Student: This site poses a mixed chemical problem. A greasy, largely aromatic surface wants to be covered, but acidic side chains sit at its edge and basic ones lie close by, so a binder has to bury hydrophobic groups and place charges correctly at the same time. The target is an ASCH domain-containing protein from Piscirickettsiaceae, and the binder is a nanobody, a single antibody domain that makes contact mainly through three loops, CDR1, CDR2 and CDR3. Both chains are numbered sequentially from their first residue.

Target sequence: MKALIIKQPWVDLILSGKKTWEMRSRPTNIRGRIGIIEQGTGLIVGEVKVSYSMPFEANELSSSFYYRNHRIKDIDVLKKYRHAWVFEDAKRYEKPIPYKHPQGAVVWVNIGEPACDSARIKGQQP

Starting nanobody: DVQLVESGGGLVQPGGSLRLSCAASGDLSSFYRVGWYRQAPGKQRELVATIFFRGMAAYADSVKGRFTISRDNAKNTVYLQMNSLRPEDTAVYYCNARREISEDGTAKYWGQGTLVTVSS

Modelled complex:
């Protein structure tokens, strides 16, 4: 399983379903479920499904039309980060999963397939 | 090489409904998104609704809850169902479709527009 390193407050917006577009400078061909690593914690805190990647022109993002999807107010960020990685079916883990951070990893981390059961999904007790 | 033809515009009373159609001459499934824009006299063109390849839709706040965008891939057509129409919805409505050409580039196609007039 791949996991994506994300900074707060974006982690909470993504895992609550409020932010469905992760804005990046490049497209992604990654599809399916990925883990969400909260930057600075050493923990995988949830997962999302990557369903699509799509480009935008900067002038399209400067309006409020797509704000509820990307949640970014800084226009200069939107001028650089014009690719939306579309997330669906966000799930926060009830018990975050420790991982070993590879040296030099800044965006993606390859994680071995964890032993997984429903008890680690948010809303269940271990 | 792809043509978009809008239809379904007309005169309607406030509170009424219209359904706009955007028919594509080519395979609509090749477009990652299709949008409806409108332009009222003396105003800038504005995005009203967008439907993406996987069926997700987004709406301008001014039309949310009243307008519904949908697509029928078998008919190569995108629809805009407009309910509870108001005089401020009066505009020429344009269909726009986008196809990804490259990592940073898209091809854009516009229809000719269809006039919607909401007046008593």

Tutor: Every structure and every binding effect we discuss is computed; none is a laboratory measurement. In the starting model, the binder's Phe52 lies against the target's Trp21, Met54, Phe56 and Tyr66. The binder's Arg33 pairs with the target's Glu60, and its Arg98 with Glu57 and Glu60. That design is our first template.

Student: Start in CDR2. True or false: relative to the template, p.Phe52Leu with p.Arg54Lys would favor predicted binding?

Tutor: False; the pair is predicted to disfavor binding, so the template stays. Phe52 covers the target's aromatic patch, while Arg54 only grazes Ser51. The model settles on no reliable placement for the variant, so its new contacts can't be read. Leucine is still greasy but lacks the aromatic ring, which may matter here, though the pair doesn't separate the two substitutions.

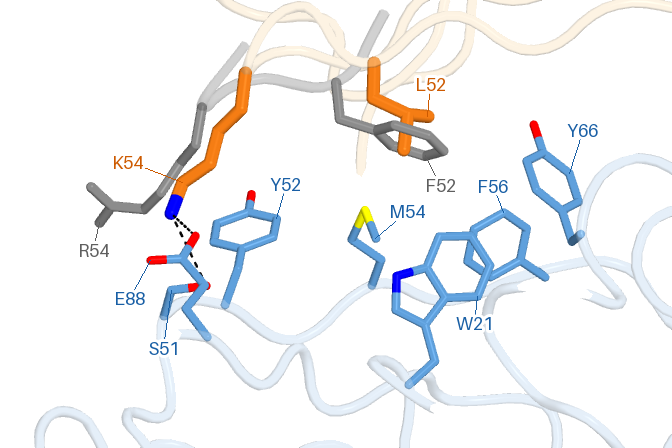
p.Phe52Leu and p.Arg54Lys, with old side chains gray, new ones orange, and the target's Trp21, Ser51, Tyr52, Met54, Phe56, Tyr66 and Glu88 blue. The close-ups each come from a single predicted structure, whose polar contacts are dashed; a bond that most other predictions lack is treated as absent in the text.

Student: Keep position 52 but make it polar: p.Phe52Gln, together with p.Tyr59Phe, also in CDR2. Weaker or stronger?

Tutor: Much weaker, by prediction, and the template is unchanged. Tyr59 has only a marginal contact with the target's Phe65, whereas Phe52 touches four target residues. The variant's pose is uncertain. A likely reason is that glutamine brings a polar amide to a hydrophobic patch, but p.Tyr59Phe came along and its share is unknown.

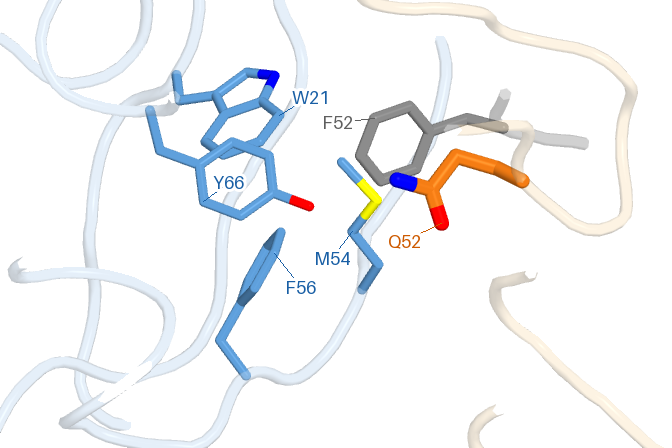
p.Phe52Gln beside the target's Trp21, Met54, Phe56 and Tyr66.

Student: Now one substitution in each loop: p.Arg33Leu in CDR1, p.Met56Arg in CDR2 and p.Arg98Asp in CDR3. Does this variant disrupt the predicted association?

Tutor: Yes, severely, and it is not carried forward. In the template, Arg33 packs on the target's Phe56 and pairs with Glu60, Met56 rests on Trp21, and Arg98 pairs with Glu57 and Glu60. No dependable pose emerges for the variant. Two positive charges facing target glutamates are gone, one of them replaced by a negative charge; that probably hurts, although the three effects can't be separated.

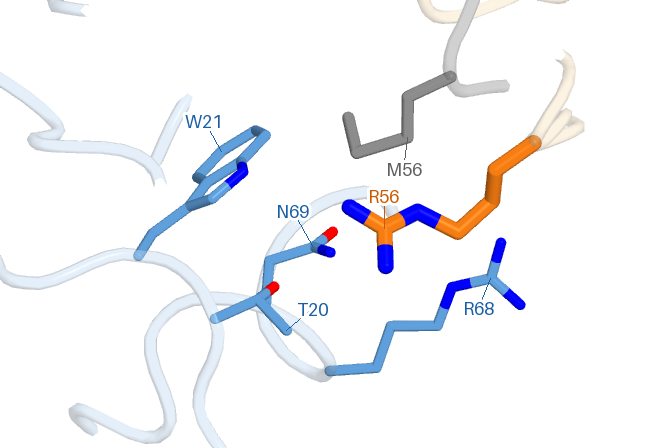
p.Met56Arg near the target's Thr20, Trp21, Arg68 and Asn69.

Student: True or false: p.Ala58Gly and p.Tyr59Ile in CDR2, with p.Asp104Ser in CDR3, would favor predicted binding over the template?

Tutor: False; binding is predicted to be weaker, and the template holds. Ala58 packs on the target's Phe65 and Tyr66, Tyr59 barely reaches Phe65, and Asp104 has no steady partner. The variant's placement is unclear. Glycine removes the small methyl group that Ala58 offers those two rings, which is one possible contribution among three.

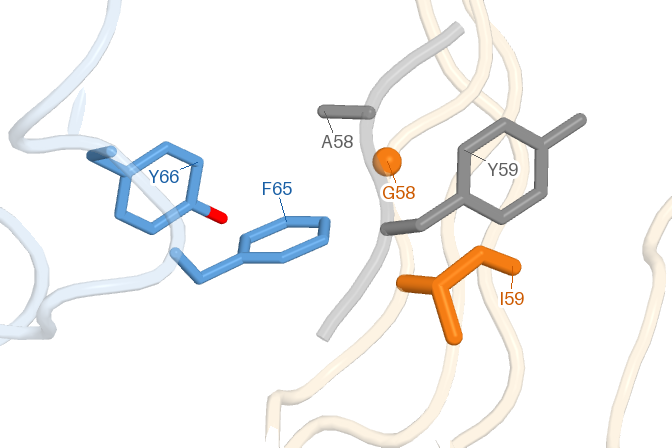
p.Ala58Gly and p.Tyr59Ile beside the target's Phe65 and Tyr66.

Student: Weaker or stronger: the binder with p.Tyr59Asp in CDR2 and p.Glu103Ile in CDR3?

Tutor: Weaker, according to the prediction, so we keep the same template. Glu103 packs on the target's Pro27, and its backbone hydrogen-bonds to His83. Tyr59 again makes little contact. With no trustworthy pose for the variant, the contacts can't say which substitution is responsible.

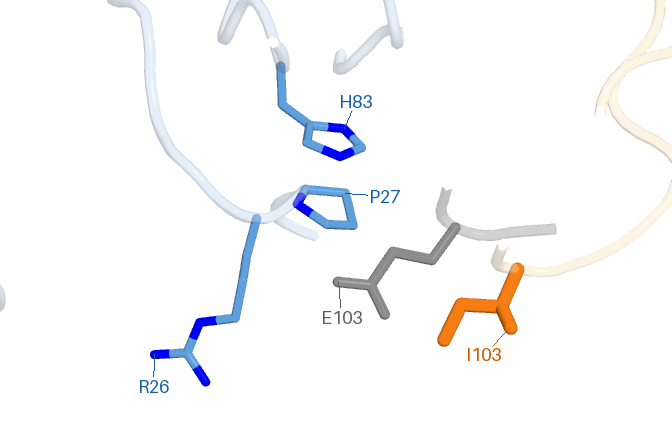
p.Glu103Ile, laid onto the earlier design's pose, near the target's Arg26, Pro27 and His83.

Student: Next, p.Ala58Pro in CDR2 and p.Glu100Ile in CDR3. Is the predicted association disrupted?

Tutor: No, it is promoted, and this variant becomes the new template. Pro58 still packs on the target's Phe65 and Tyr66, and Ile100 still packs on Pro55, as Glu100 did. Elsewhere, Arg33 gains a hydrogen bond to Tyr66 and Arg54 one to Ser51, while Tyr32 loses its packing on Tyr52. Swapping a charged side chain for a greasy one against a proline is a plausible gain, but the pair shares the credit.

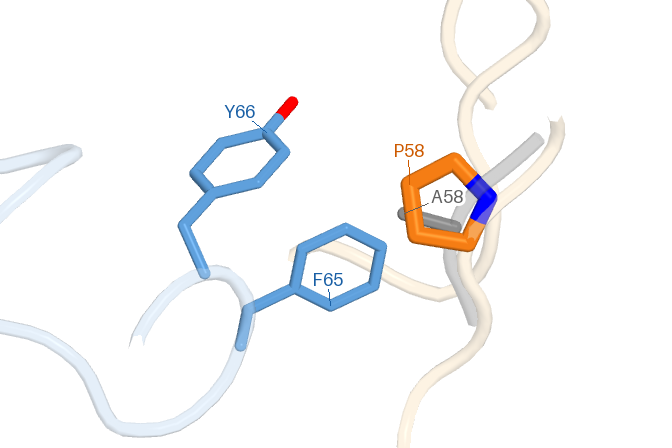
p.Ala58Pro against the target's Phe65 and Tyr66.

Student: From that template, true or false: p.Tyr32Asp in CDR1, with p.Phe52Trp and p.Pro58Asp in CDR2, would favor predicted binding?

Tutor: False; it is predicted to disfavor binding, and the template remains. Tyr32 packs on the target's Met54 and Pro55 and hydrogen-bonds to the Pro55 backbone; Asp32 has no steady contact. Trp52 keeps all four of Phe52's partners. Asp58 keeps Phe65 but drops Tyr66. Further off, Met56 leaves Trp21 and Glu103 loses a salt bridge with Arg26. These scattered losses fit the result without assigning blame.

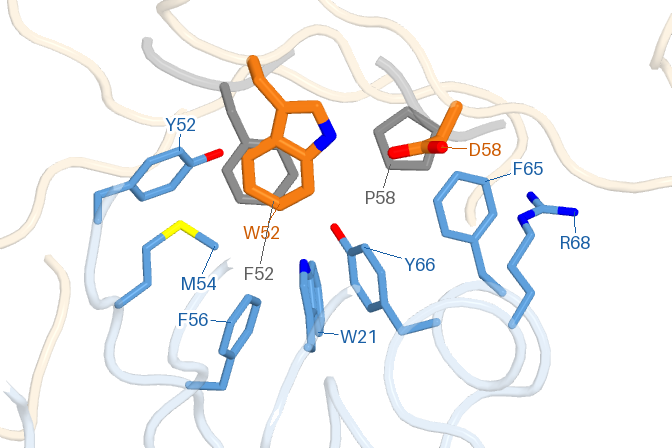
p.Phe52Trp and p.Pro58Asp near the target's Trp21, Tyr52, Met54, Phe56, Phe65, Tyr66 and Arg68.

Student: Then take p.Tyr32Asp alone, on the same template. Weaker or stronger?

Tutor: Stronger, by prediction, and it becomes the template. That is surprising from the contacts: Tyr32's packing and hydrogen bond disappear, and Asp32 barely reaches the target's Met54. However, Arg33 now hydrogen-bonds to the Pro55 backbone, which may offset part of the loss, and Arg98 packs on Glu60. The contacts don't fully explain the gain. It does suggest that p.Tyr32Asp alone wasn't what weakened the previous variant.

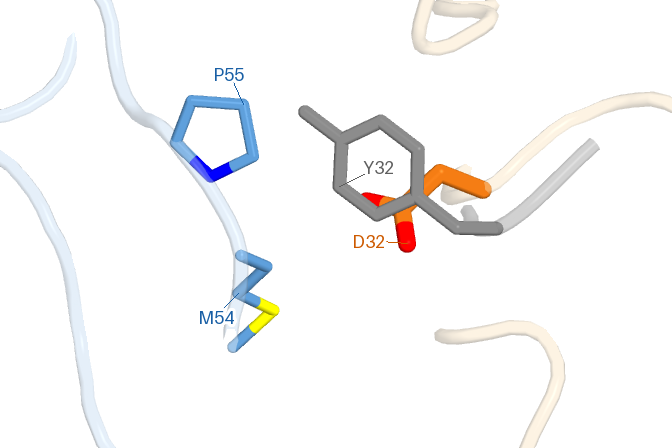
p.Tyr32Asp near the target's Met54 and Pro55.

Student: Position 100 in CDR3 is isoleucine now. Does p.Ile100Lys disrupt the predicted association?

Tutor: Yes, it does, so isoleucine stays in the template. Ile100 packs on the target's Pro55, while Lys100 finds no steady partner. The simplest inference is a lost hydrophobic contact, with a charged side chain that gains nothing in return in this setting.

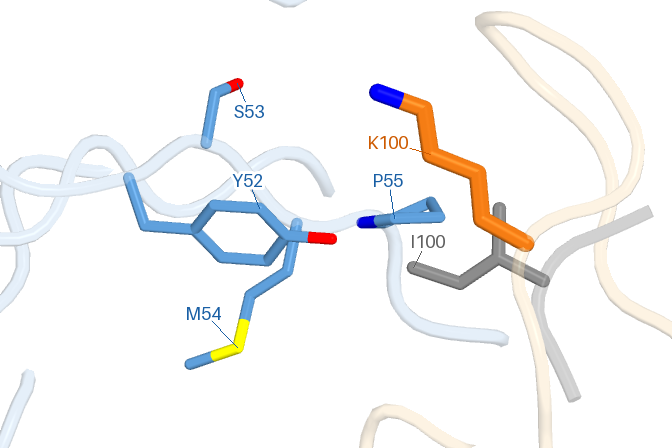
p.Ile100Lys near the target's Tyr52, Ser53, Met54 and Pro55.

Student: Suppose p.Ile100Lys is joined by p.Arg33Leu in CDR1 and p.Phe52Trp in CDR2. True or false: this favors predicted binding?

Tutor: False; binding is predicted to be far weaker, and the template is kept. Leu33 still packs on the target's Phe56, but Arg33's salt bridge with Glu60 and its bond to the Pro55 backbone are gone. Trp52 trades Tyr66 for Tyr52. Lys100 does pack on Pro55 and Tyr52 this time, yet it sits close to Arg31, a like charge. Leucine can't replace arginine's charge, a probable part of the loss.

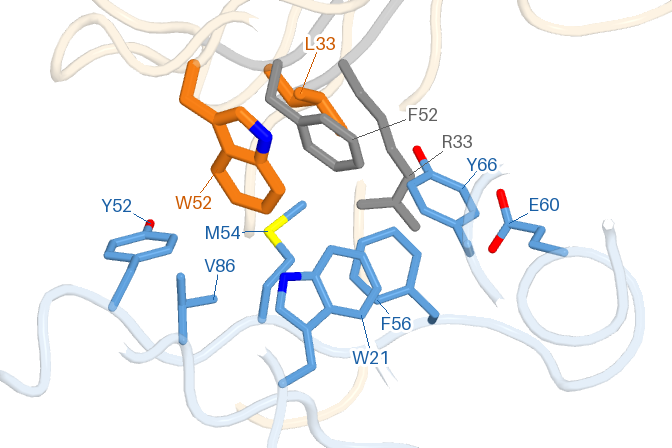
p.Phe52Trp and p.Arg33Leu near the target's Trp21, Tyr52, Met54, Phe56, Glu60, Tyr66 and Val86.

Student: Another combination containing p.Ile100Lys: add p.Pro58Asp in CDR2 and p.Thr106Val in CDR3. Weaker or stronger?

Tutor: Stronger, as modelled, and all three substitutions enter the template. Lys100 packs on the target's Pro55 here, as Ile100 did. Asp58 keeps Phe65 but gives up Tyr66. Thr106 had a hydrogen bond to Glu57; Val106 instead packs on Pro55 and Phe56, a sensible match of greasy surfaces. There are costs too, since Phe52 loses Phe56 and Met56 loses Trp21. The gain belongs to the trio, and lysine's fate evidently depends on its surroundings.

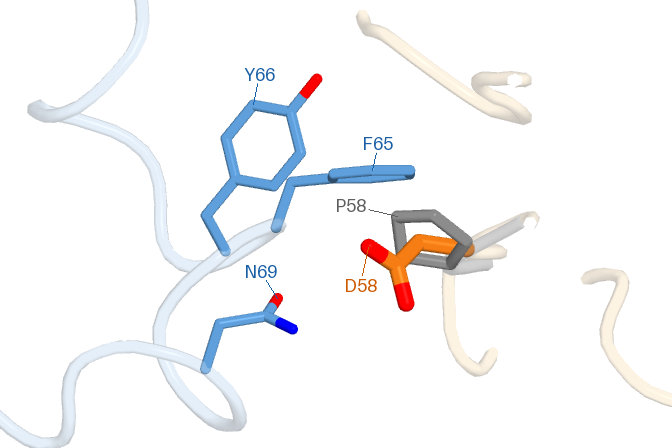
p.Pro58Asp near the target's Phe65, Tyr66 and Asn69.

Student: Asp58 faces an aromatic ring, so consider p.Asp58Trp. Does it disrupt the predicted association?

Tutor: Yes, strongly, and Asp58 stays. In the template, Asp58 packs on the target's Phe65. The tryptophan variant yields no pose worth reading. Its much greater bulk may not fit here, but the contacts can't confirm that.

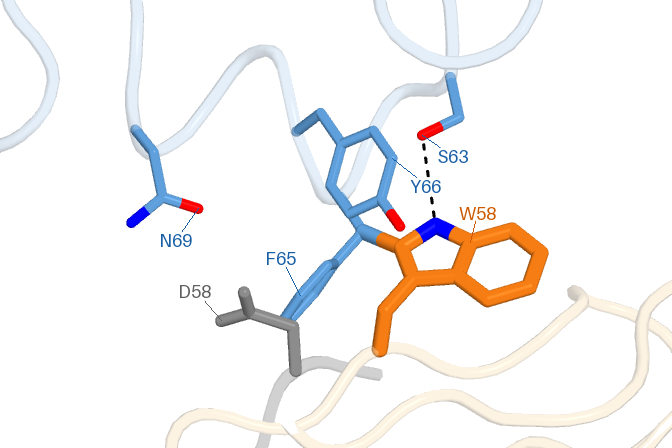
p.Asp58Trp near the target's Ser63, Phe65, Tyr66 and Asn69.

Student: Back to the central aromatic. True or false: p.Phe52Asn, by itself, would favor predicted binding?

Tutor: False; it is predicted to disfavor binding by a wide margin, and the template is unchanged. Phe52 currently packs on the target's Trp21, Met54 and Tyr66. The variant's pose is unreliable, but this is a single substitution, so the predicted loss belongs to it. Asparagine is smaller and polar, a poor substitute for a ring on a hydrophobic surface.

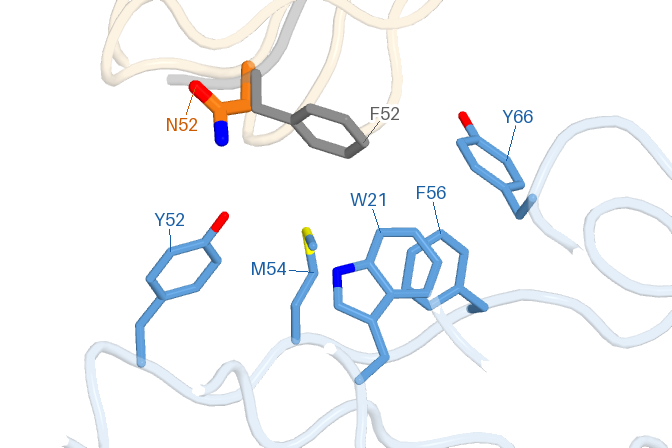
p.Phe52Asn, laid onto the earlier design's pose, near the target's Trp21, Tyr52, Met54, Phe56 and Tyr66.

Student: Try a smaller aromatic than tryptophan at position 58: p.Asp58Phe. Weaker or stronger?

Tutor: Much weaker, by prediction, so aspartate is retained. Yet Phe58 touches more of the target than Asp58 does: Trp21, Phe65, Tyr66 and Asn69, rather than Phe65 alone. Phe52 even regains Phe56, while Thr50 loses Phe65. The contacts don't explain the result, which warns against judging a substitution by how much it touches.

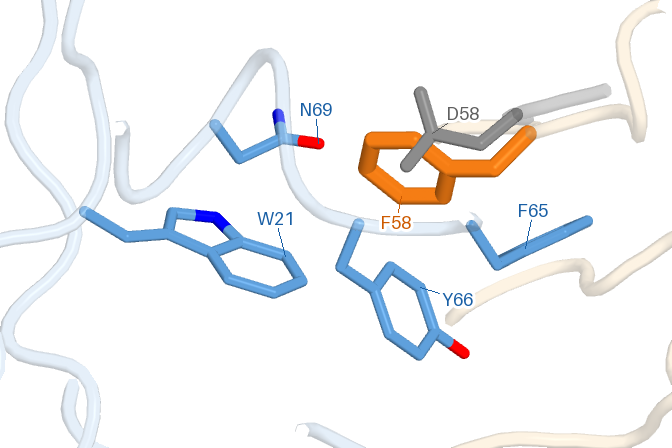
p.Asp58Phe near the target's Trp21, Phe65, Tyr66 and Asn69.

Student: Now p.Phe53Met in CDR2 with p.Arg98Asp and p.Val106Leu in CDR3. Is the predicted association disrupted?

Tutor: Yes, badly, and nothing is carried forward. Arg98 pairs with the target's Glu57 and Glu60; Asp98 instead sits near Glu60 with the same charge, so repulsion is a reasonable inference. Arg33 also loses its contacts with Pro55, Phe56 and Glu60. Met53 loses Phe53's packing on Tyr52, and Leu106 keeps Pro55 but swaps Phe56 for Met54. The three substitutions remain entangled.

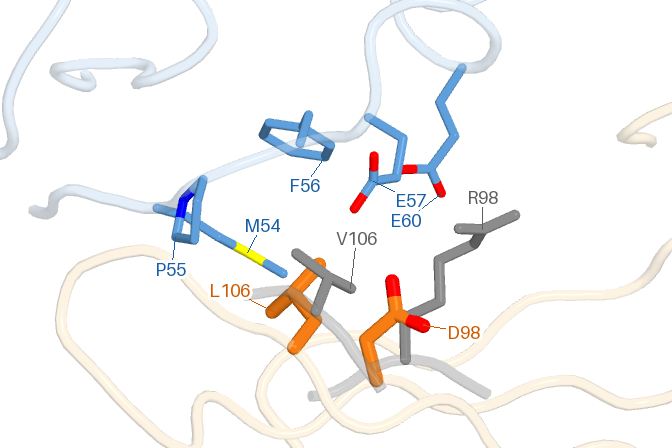
p.Val106Leu and p.Arg98Asp near the target's Met54, Pro55, Phe56, Glu57 and Glu60.

Student: A milder change at 98: p.Arg98Asn, with p.Phe52Ile and p.Tyr59Val in CDR2. True or false: predicted binding is favored?

Tutor: False; it is expected to be far weaker, and the template stands. Asn98 barely touches the target's Glu60 and has no charge to pair with either glutamate. Ile52 keeps Trp21 and Met54 but loses Tyr66. Val59 gains a hydrogen bond from its backbone to Arg68, which evidently doesn't rescue the variant. Losing the arginine's charge is a likely contributor, not a proven sole cause.

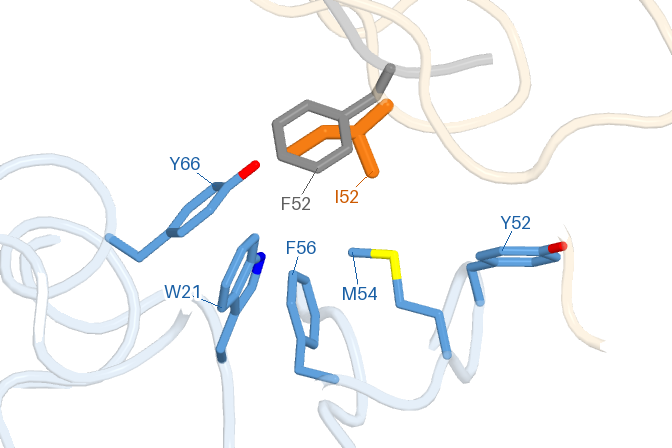
p.Phe52Ile near the target's Trp21, Tyr52, Met54, Phe56 and Tyr66.

Student: Perhaps position 52 can stay aromatic: p.Phe52Tyr, with p.Arg33Val in CDR1 and p.Arg98Tyr in CDR3. Weaker or stronger?

Tutor: Far weaker in the prediction, and the template is kept. Both arginines that pair with the target's acidic residues are replaced by uncharged side chains, which probably matters. The model gives no firm placement, so p.Phe52Tyr can't be judged separately.

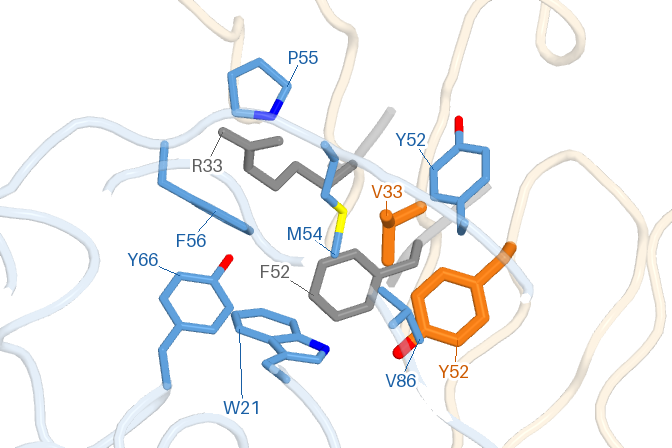
p.Arg33Val and p.Phe52Tyr near the target's Trp21, Tyr52, Met54, Pro55, Phe56, Tyr66 and Val86.

Student: Finally, p.Asp32Gly in CDR1 with p.Asp104Glu in CDR3, which preserves the charge at 104. Does this disrupt the predicted association?

Tutor: Yes, heavily, so the template survives. Asp104 hydrogen-bonds to the target's His83; Glu104 forms a salt bridge with Arg82 instead. Asp32 barely touches Met54, and Gly32 has no steady contact. Meanwhile Lys100 and Val106 both lose their packing on Pro55. That loss may outweigh the new salt bridge, but the two substitutions can't be told apart.

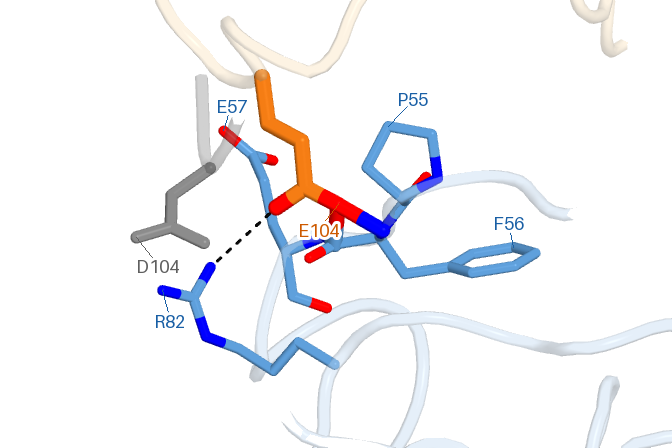
p.Asp104Glu, with the old binder laid onto the new pose, near the target's Pro55, Phe56, Glu57 and Arg82.

Student: Which design is the overall best, then?

Tutor: The current template, carrying Asp32, Asp58, Lys100 and Val106. It is predicted to bind far better than the starting nanobody, with a confidently modelled interface.

Final design: DVQLVESGGGLVQPGGSLRLSCAASGDLSSFDRVGWYRQAPGKQRELVATIFFRGMADYADSVKGRFTISRDNAKNTVYLQMNSLRPEDTAVYYCNARRKISEDGVAKYWGQGTLVTVSS

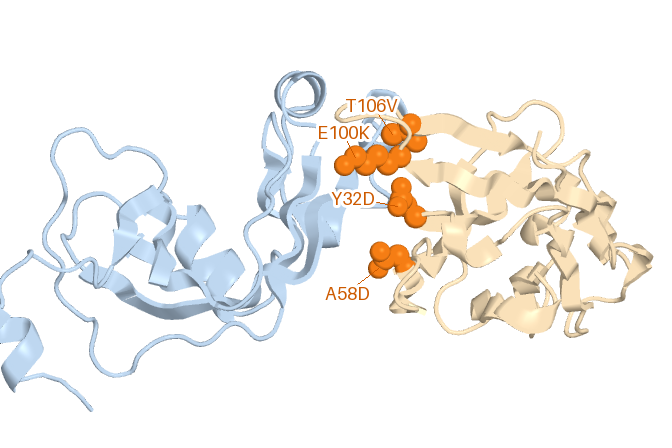
The whole final complex, with the target pale blue, the binder pale orange, and the side chains that differ from the start shown as orange spheres.

Student: What does this target want from a binder?

Tutor: The predictions favor an aromatic anchor at binder position 52, against the target's Trp21, Met54 and Tyr66. Phenylalanine is the safest choice: asparagine alone is predicted to be very damaging, and leucine, glutamine, isoleucine, tryptophan and tyrosine all appear only in losing combinations. They also favor arginine at 33 and 98, facing Glu60 and, for Arg98, Glu57 as well. Every variant that replaces either one is predicted to be much weaker, though always with other substitutions present.

Student: And around those anchors?

Tutor: At 58, avoid large aromatics: phenylalanine and tryptophan each fail alone, even though phenylalanine adds contacts. Proline and then aspartate arrive in winning combinations, so neither earns separate credit. At 32, aspartate beats tyrosine in a single substitution, for reasons the contacts leave partly open. Near Pro55, valine at 106 offers suitable greasy packing, but its benefit is tied to its companions. Position 100 depends on context: lysine is predicted to hurt alone, yet belongs to the best design, where it packs on Pro55.

Student: So which habits should a designer avoid?

Tutor: The predictions argue against putting polar groups on the aromatic patch, removing positive charge opposite the glutamates, or adding negative charge there. Keep Asp104 by His83 and Glu103 by Arg26 and Pro27 unless a single substitution shows otherwise; the evidence at both comes from combinations. And don't equate more contacts with stronger predicted binding.